The target is a bacterial ribosomal subunit interface protein.

Target sequence: MQINISGRSYEFSDDIQHYIQKRAKKLSRHIPNSLSLSVTMKRQKNSYTALVNHTTKKKIFHANAVSNHPTSALNQAMEKIESQIRRYKGRKRNIFKDLRYQGNMGQLIRNA

Starting minibinder sequence: GIVYRPLTLDRSDGSTVTVTAPPSVLEVIERVGSRVVAVRTDENEVEIEFENGRSLLFNSDDVESIEA

A model of the two together, with the target as the first chain:
């Protein structure tokens, strides 16, 4: 599995890089056909955004998280990916609602 | 804050779907470069299935709206 690490106004320490490698190995054990993990950290003032894409042959798992600490942003994004994989593995195929079958006006709106 | 923008995608049946989401999500969708076969949601996640056989899965909290 390929691991890609990128920073915008942020440098990854050796410890954080090793941490990412360990988390990537764990992910690859839990889902077959893992091809890559991409981690991007963007810093803007006191805010850190972690972006993570985990790519398998058939599926891309995407997560982002924001925190005032880079390790926290990374952990949150990685935990979202892990949760997505756990739900994917345990999913019965019928639990998603297909917008195509919910009619022409299928809509998801976040409450404001 | 999070910036959301709309992206209109062609579905394989000739209709469209509009996803309003952060650039990080939209960039992944654009890189796949394929028409959409289905969009599936629950309270936790959104899955977009593409005509080329791949799919994208992300948290529903990351999307502002999806209109079909």
């Amino acid at each position: 599995m390929q691991i890609n690490i990128s920073g915008r106004s942020y440098e990854f320490s050796d410890d954080i890089q090793h941490y990412i490698q360990k988390r990537a190995k764990k992910l690859s054990r839990h889902i077959p056909n893992s091809l890559s993990l991409s981690v991007t950290m963007k810093r803007q003032k006191n805010s850190y955004t972690a972006l993570v894409n985990h790519t398998t042959k058939k599926k891309i798992f995407h997560a982002n998280a924001v925190s005032n600490h880079p390790t926290s942003a990374l952990n949150q994004a990685m935990e979202k990916i892990e949760s997505q994989i756990r739900r994917y593995k345990g999913r019965k195929r019928n639990i998603f609602k297909d917008l195509r079958y919910q009619g022409n006006m299928g809509q998801l709106i976040r409450n404001a | 804050g999070i910036v959301y923008r709309p992206l209109t995608l062609d579905r394989s049946d000739g209709s469209t779907v509009t996803v309003t989401a952060p650039p990080s999500v939209l960039e992944v969708i654009e890189r796949v470069g394929s028409r959409v076969v289905a969009v599936r949601t629950d309270e936790n996640e959104v899955e977009i299935e593409f005509e080329n056989g791949r799919s994208l899965l992300f948290n529903s909290d990351d999307v502002e709206s999806i209109e079909a």

All structures and binding outcomes here are predictions from modeled complexes, and none has been measured.

The first mutant of the binder, E45Y+A68M, is computed to be strongly unfavorable. In a binder loop, E45 lies against Q84 and R87 of the target helix and forms a salt bridge with R87. Tyrosine still packs on R87 and hydrogen-bonds to target R91, but has no charge to offer. The terminal M68 adds packing on target L99, while binder D62 loses its hydrogen bond to target N64. Either substitution could be responsible.

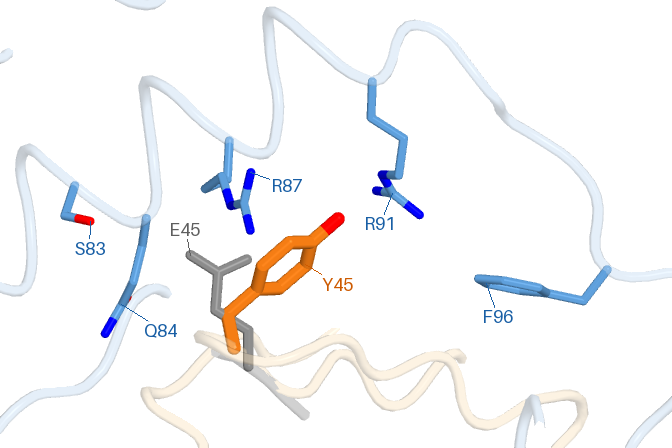
E45Y is shown near target Q84, R87 and R91, with the old side chain in gray, the new one in orange and target residues in blue. The close-ups each come from a single predicted structure, whose polar contacts are dashed; the text goes by what most predictions agree on, which may be fewer bonds.

I2P+S60A comes out ahead in the prediction and becomes the best design so far. Both positions lie in binder loops. Position 2 has no lasting target contact before or after, and alanine gives up the faint touch of S60 on target L108. The contacts do not explain the gain.

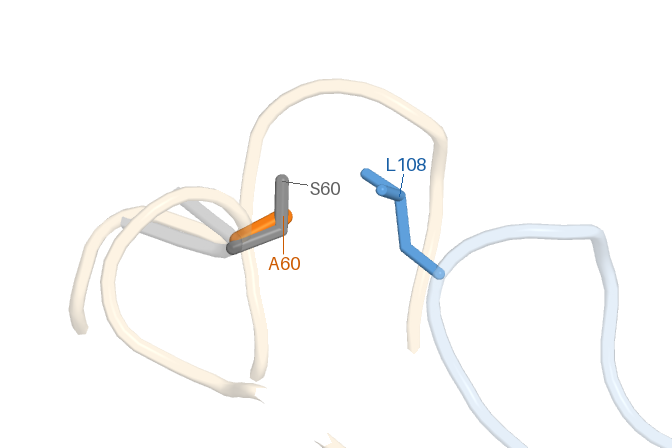
S60A is shown with target L108.

With D42E+E45M added, the prediction is essentially unchanged, and neither substitution is kept. The longer E42 reaches target I95 as well as F96. Methionine forfeits the salt bridges that E45 now makes with target R87 and R91, but packs along Q84, R87 and F96. Added nonpolar contact may offset the lost charge pairing.

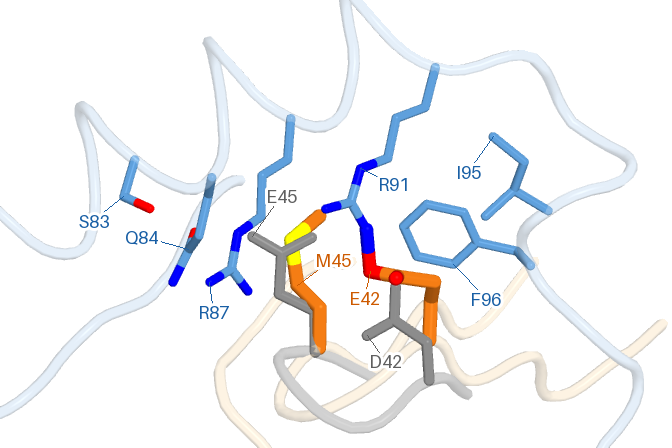
E45M and D42E are shown near target Q84, R87, R91, I95 and F96.

A38Y+F58Y falls far behind in the prediction, with no reliable placement of the binder. Both are strand positions: A38 only grazes target D98, and F58 rests on target H62. A much larger side chain at 38 or an added hydroxyl at 58 might be hard to accommodate, but the two cannot be separated.

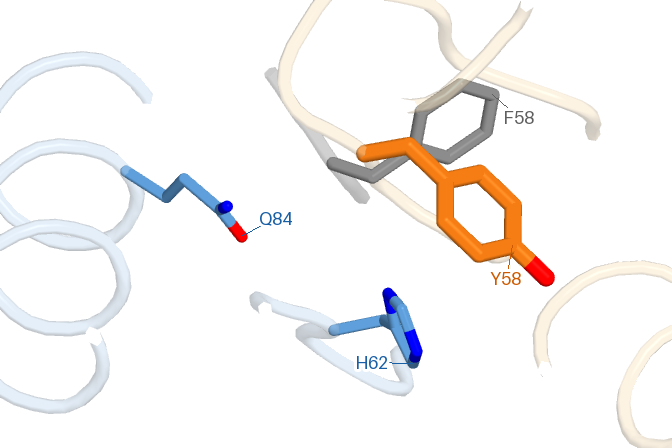
F58Y is shown with target H62 and Q84.

E45K+D61H+E64K is also computed to be highly unfavorable and yields no trustworthy complex. Binder D61 and E64 have little or no target contact, whereas lysine at 45 puts a positive charge where glutamate paired with target R87 and R91. Removing three acids and adding two lysines plausibly suits this basic surface poorly.

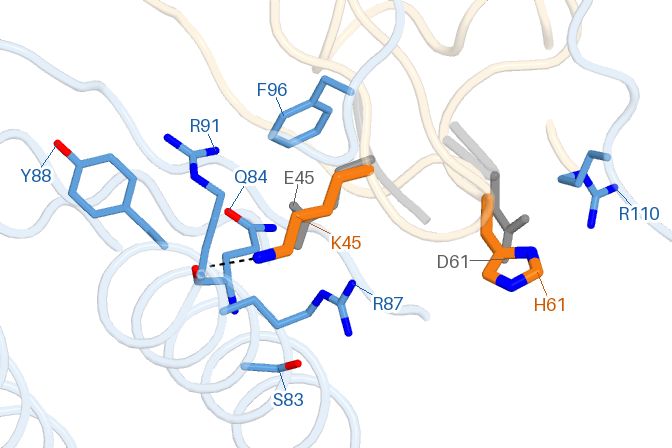
E45K and D61H are shown with target residues including R87, R91 and R110.

V25A+E47D comes out far behind in the prediction. On the binder helix, position 25 skims target H62 as either valine or alanine. On a strand, D47 retains the salt bridge to target K59 and the packing on F96. With contacts unchanged, the cause may lie within the binder, since aspartate is a poorer strand former than glutamate.

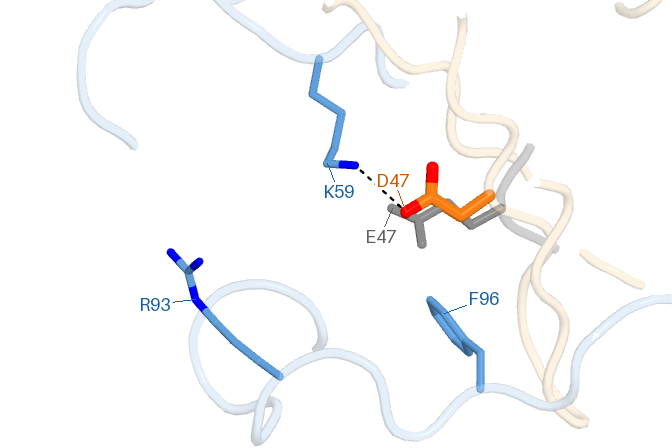
E47D is shown with target K59, R93 and F96.

E45Y+L57H is computed to be about neutral and is not adopted. Binder residue 57 sits on the strand that pairs with the target's sheet, bonding through its backbone to target I60 and H62. Histidine preserves that pairing and the packing on target K59 and F61, and exchanges contact with Q84 for Y88. Y45 trades the glutamate's salt bridges for a hydrogen bond to target S83. Tyrosine at 45 is thus tolerable in this combination.

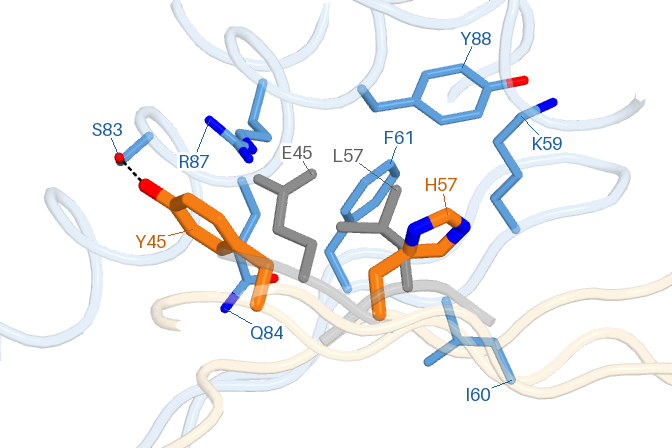
L57H and E45Y are shown with target K59, F61, S83, Q84, R87 and Y88.

The prediction for S24N+L57M is unfavorable. In the binder helix, N24 keeps the serine's packing on target L51 and its hydrogen bond to H62. M57 maintains the backbone pairing, but its side chain holds only target F61, letting go of K59 and Q84. A flexible chain may fill this site less well than a branched or ring-shaped one, although N24 could also contribute.

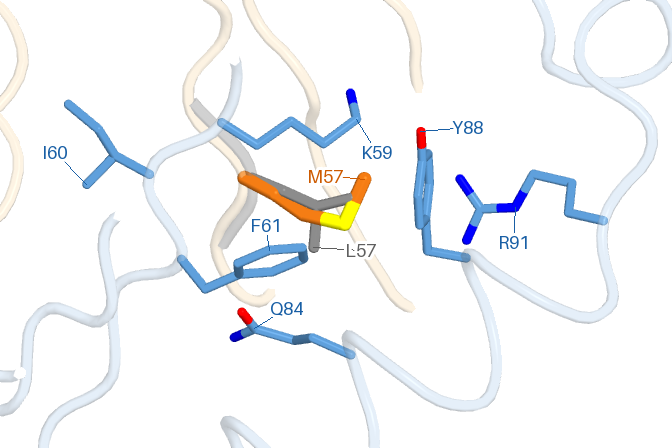
L57M is shown with target K59, F61, Q84 and Y88.

S24Q+S65M is computed to be very unfavorable. Glutamine still touches target L51 but loses the hydrogen bond to H62, and M65, on the binder's last strand, loses the serine's slight contact with target L108. The binder shifts, and its V39 parts from target L99. Both mutants that enlarge residue 24 trail, which suggests limited room there, though neither isolates it.

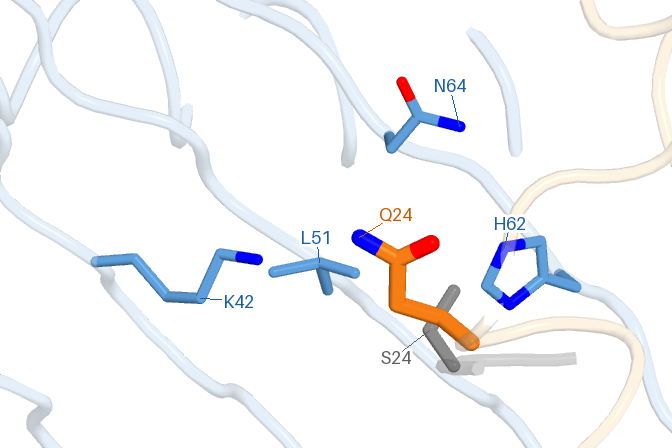
S24Q is shown with target L51, H62 and N64.

D62A+V63T lands well behind in the prediction. Alanine cannot make the hydrogen bond from binder loop residue D62 to target N64, and threonine puts a polar group in place of a valine that just reaches target L108. The binder moves, and its L57 comes away from target K59 and F61. Losing the polar anchor may loosen the neighboring strand.

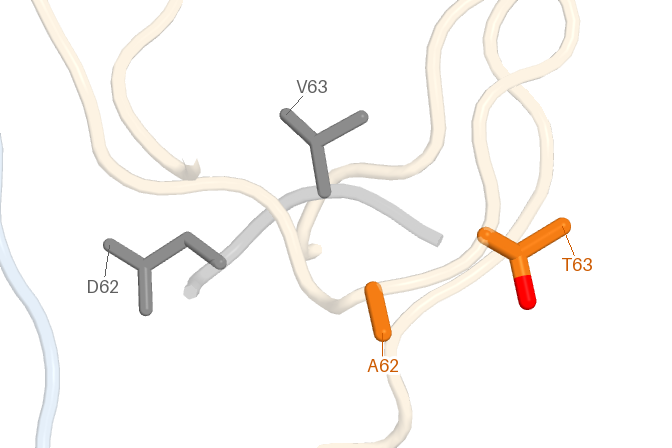
D62A and V63T are shown with the old binder laid onto the new pose and no target residue near enough to draw.

For E47P+E67K, the computed effect is strongly unfavorable. Binder position 67 has no persistent target contact with either charge. P47 still packs on target F96 but cannot form the salt bridge to K59. Proline also lacks the backbone NH that a strand uses for pairing, so, as with aspartate here, a disturbed binder sheet is a possible cause.

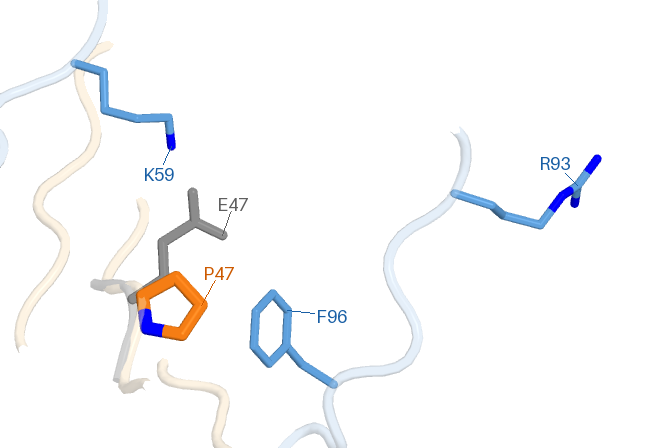
E47P is shown with target K59, R93 and F96.

N59Q+A60S+I66V comes out far behind in the prediction. In the loop after the pairing strand, Q59 keeps the asparagine's hydrogen bond to target Q84 and also reaches K80. The restored S60 makes no stable contact, and the shorter V66 loses its packing on target L99. Binder S24 also loses its bond to target H62, and L57 its contact with target K59. No single substitution can be blamed.

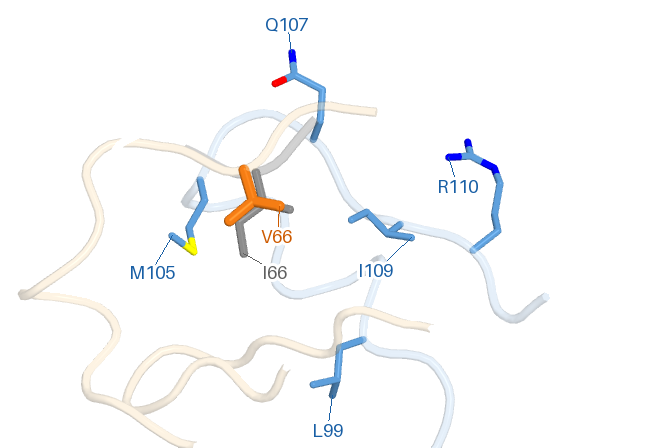
I66V is shown with target L99, Q107 and I109.

E45P+N59D is computed to be favorable, and both substitutions enter the best design so far. Proline gives up the salt bridges but packs on target Q84 and R87, and its backbone accepts a hydrogen bond from R91. D59 keeps the bond to target Q84 while bringing negative charge to a basic helix. As the binder shifts, its E43 pairs with target R91, L57 reaches target Y88, and V39 leaves target L99. A stiffer loop and relocated charge may both help.

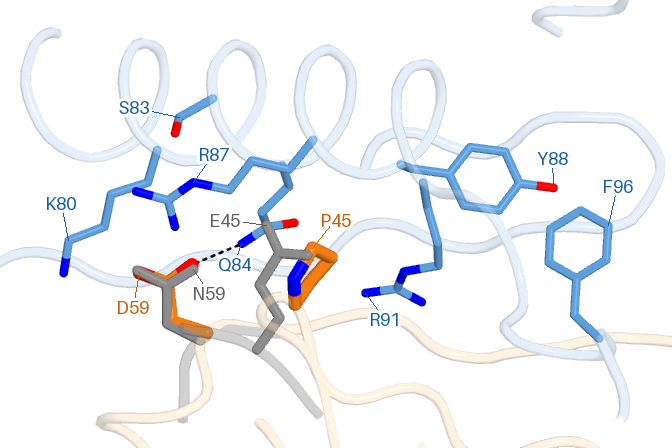
E45P and N59D are shown with target K80, Q84, R87 and R91.

S15D+L57Y+I66V comes out ahead in the prediction, and all three are carried forward. Y57 has the same partners as leucine, packing on target K59, F61 and Y88 with the backbone pairing intact. D15 and V66 make no sustained target contact. The binder shifts again, and its E47 loses the salt bridge to target K59, which thus appears dispensable. A broad ring against aromatic neighbors is a plausible source of the gain, but this mutant does not isolate it.

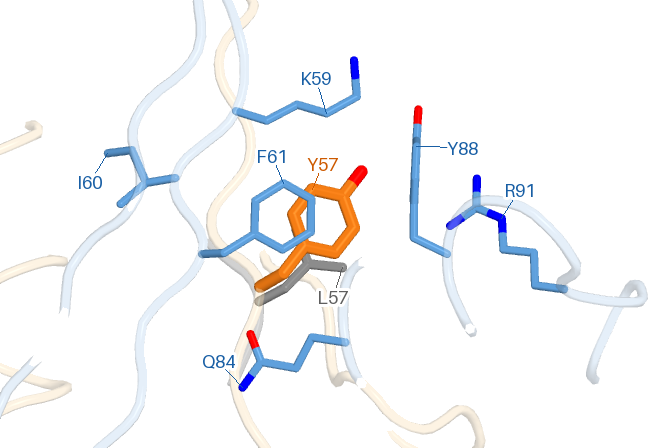
L57Y is shown with target K59, F61 and Y88.

S12A+Y57F comes out level in the prediction, so the best design so far stands. Binder loop position 12 stays clear of the target. Despite a shift in pose, phenylalanine reproduces the tyrosine's contacts with target K59, F61 and Y88, suggesting that the hydroxyl adds little.

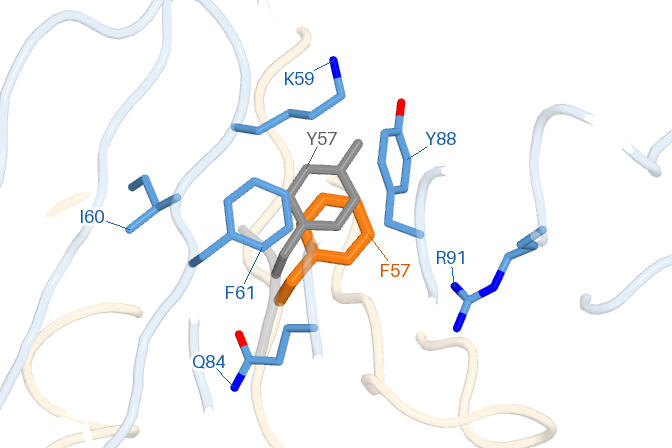
Y57F is shown with target K59, F61 and Y88.

P45Q+L56N is computed to be unfavorable by a wide margin. Where proline now touches only target Q84, glutamine hydrogen-bonds to the Q84 backbone and to R91, and packs on R87. On the pairing strand, however, N56 nearly loses the leucine's contact with target I60. The binder shifts, its R54 also leaves I60, and its D59 no longer bonds to Q84. The new polar contacts apparently cannot repay lost hydrophobic packing or loop rigidity.

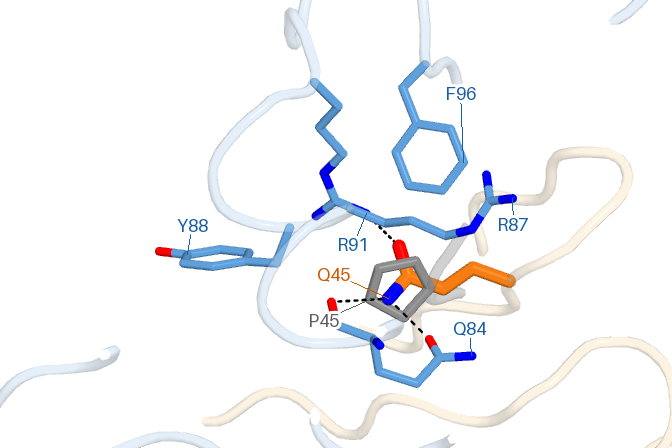
P45Q is shown with target Q84, R87 and R91.

R40Y+L56M makes little difference to the prediction and is set aside. Binder strand position 40 has no regular target contact as either residue. In a shifted pose, M56 packs on target H62 instead of I60. Taken with the asparagine mutant, this suggests that position 56 needs nonpolar character more than one exact shape.

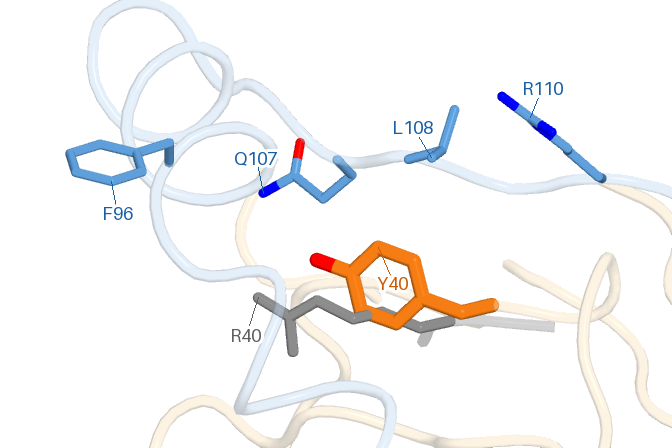
R40Y is shown with target F96, Q107, L108 and R110.

D42W+R54K+D59K ends up far behind in the prediction, and no dependable pose emerges. Tryptophan adds bulk at a binder loop position that no longer contacts the target, and lysine replaces the arginine lying on target I60. D59K reverses the charge of the residue bonded to target Q84. Repulsion from the basic helix is plausible, but without a pose it remains conjecture.

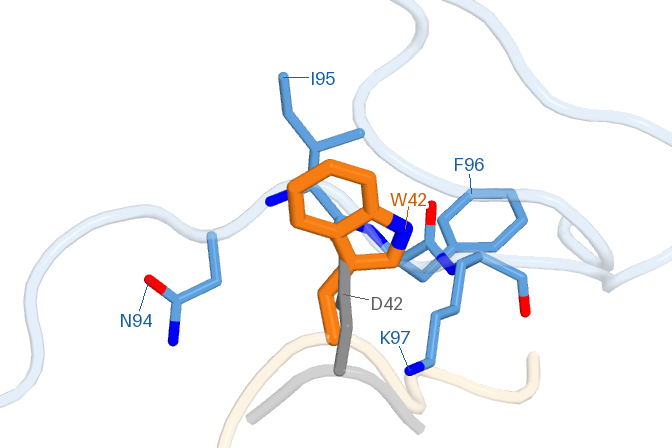
D42W is shown near target N94, I95, F96 and K97, with the mutant laid onto the earlier design's pose.

The best design overall carries I2P+S15D+E45P+L57Y+N59D+S60A+I66V. It is predicted to be far more favorable than the start, with a confidently modeled interface.

Final sequence: GPVYRPLTLDRSDGDTVTVTAPPSVLEVIERVGSRVVAVRTDENPVEIEFENGRSLYFDADDVESVEA

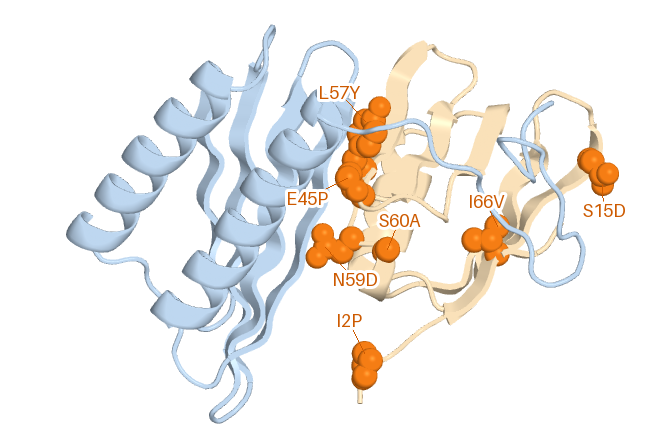
The final complex is shown with the target in pale blue, the binder in pale orange and the side chains that differ from the start as orange spheres.

The predictions favor a binder that extends the target's sheet, with the backbones of binder S55 and Y57 pairing with target K58, I60 and H62. Position 57 does best with tyrosine or phenylalanine against target K59, F61 and Y88. Nonpolar side chains at binder 28, 56 and 58, together with R54, cover target I60 and H62, while a small serine at 24 fits against L51 and bonds to H62. Around this core, the favored binder has proline at 45 and aspartate at 59 against target Q84, glutamate at 43 beside target R91, and aspartate at 62 bonded to target N64. The starting contacts with the target's tail, from F96 onward, appear expendable.

Because the substitutions were all tested in combination, the cautions are inferences. The predictions argue against lysine at binder 45 or 59 facing the basic helix, larger side chains at 24, a polar residue at 56, poor strand formers at 47, and removal of the aspartate at 62.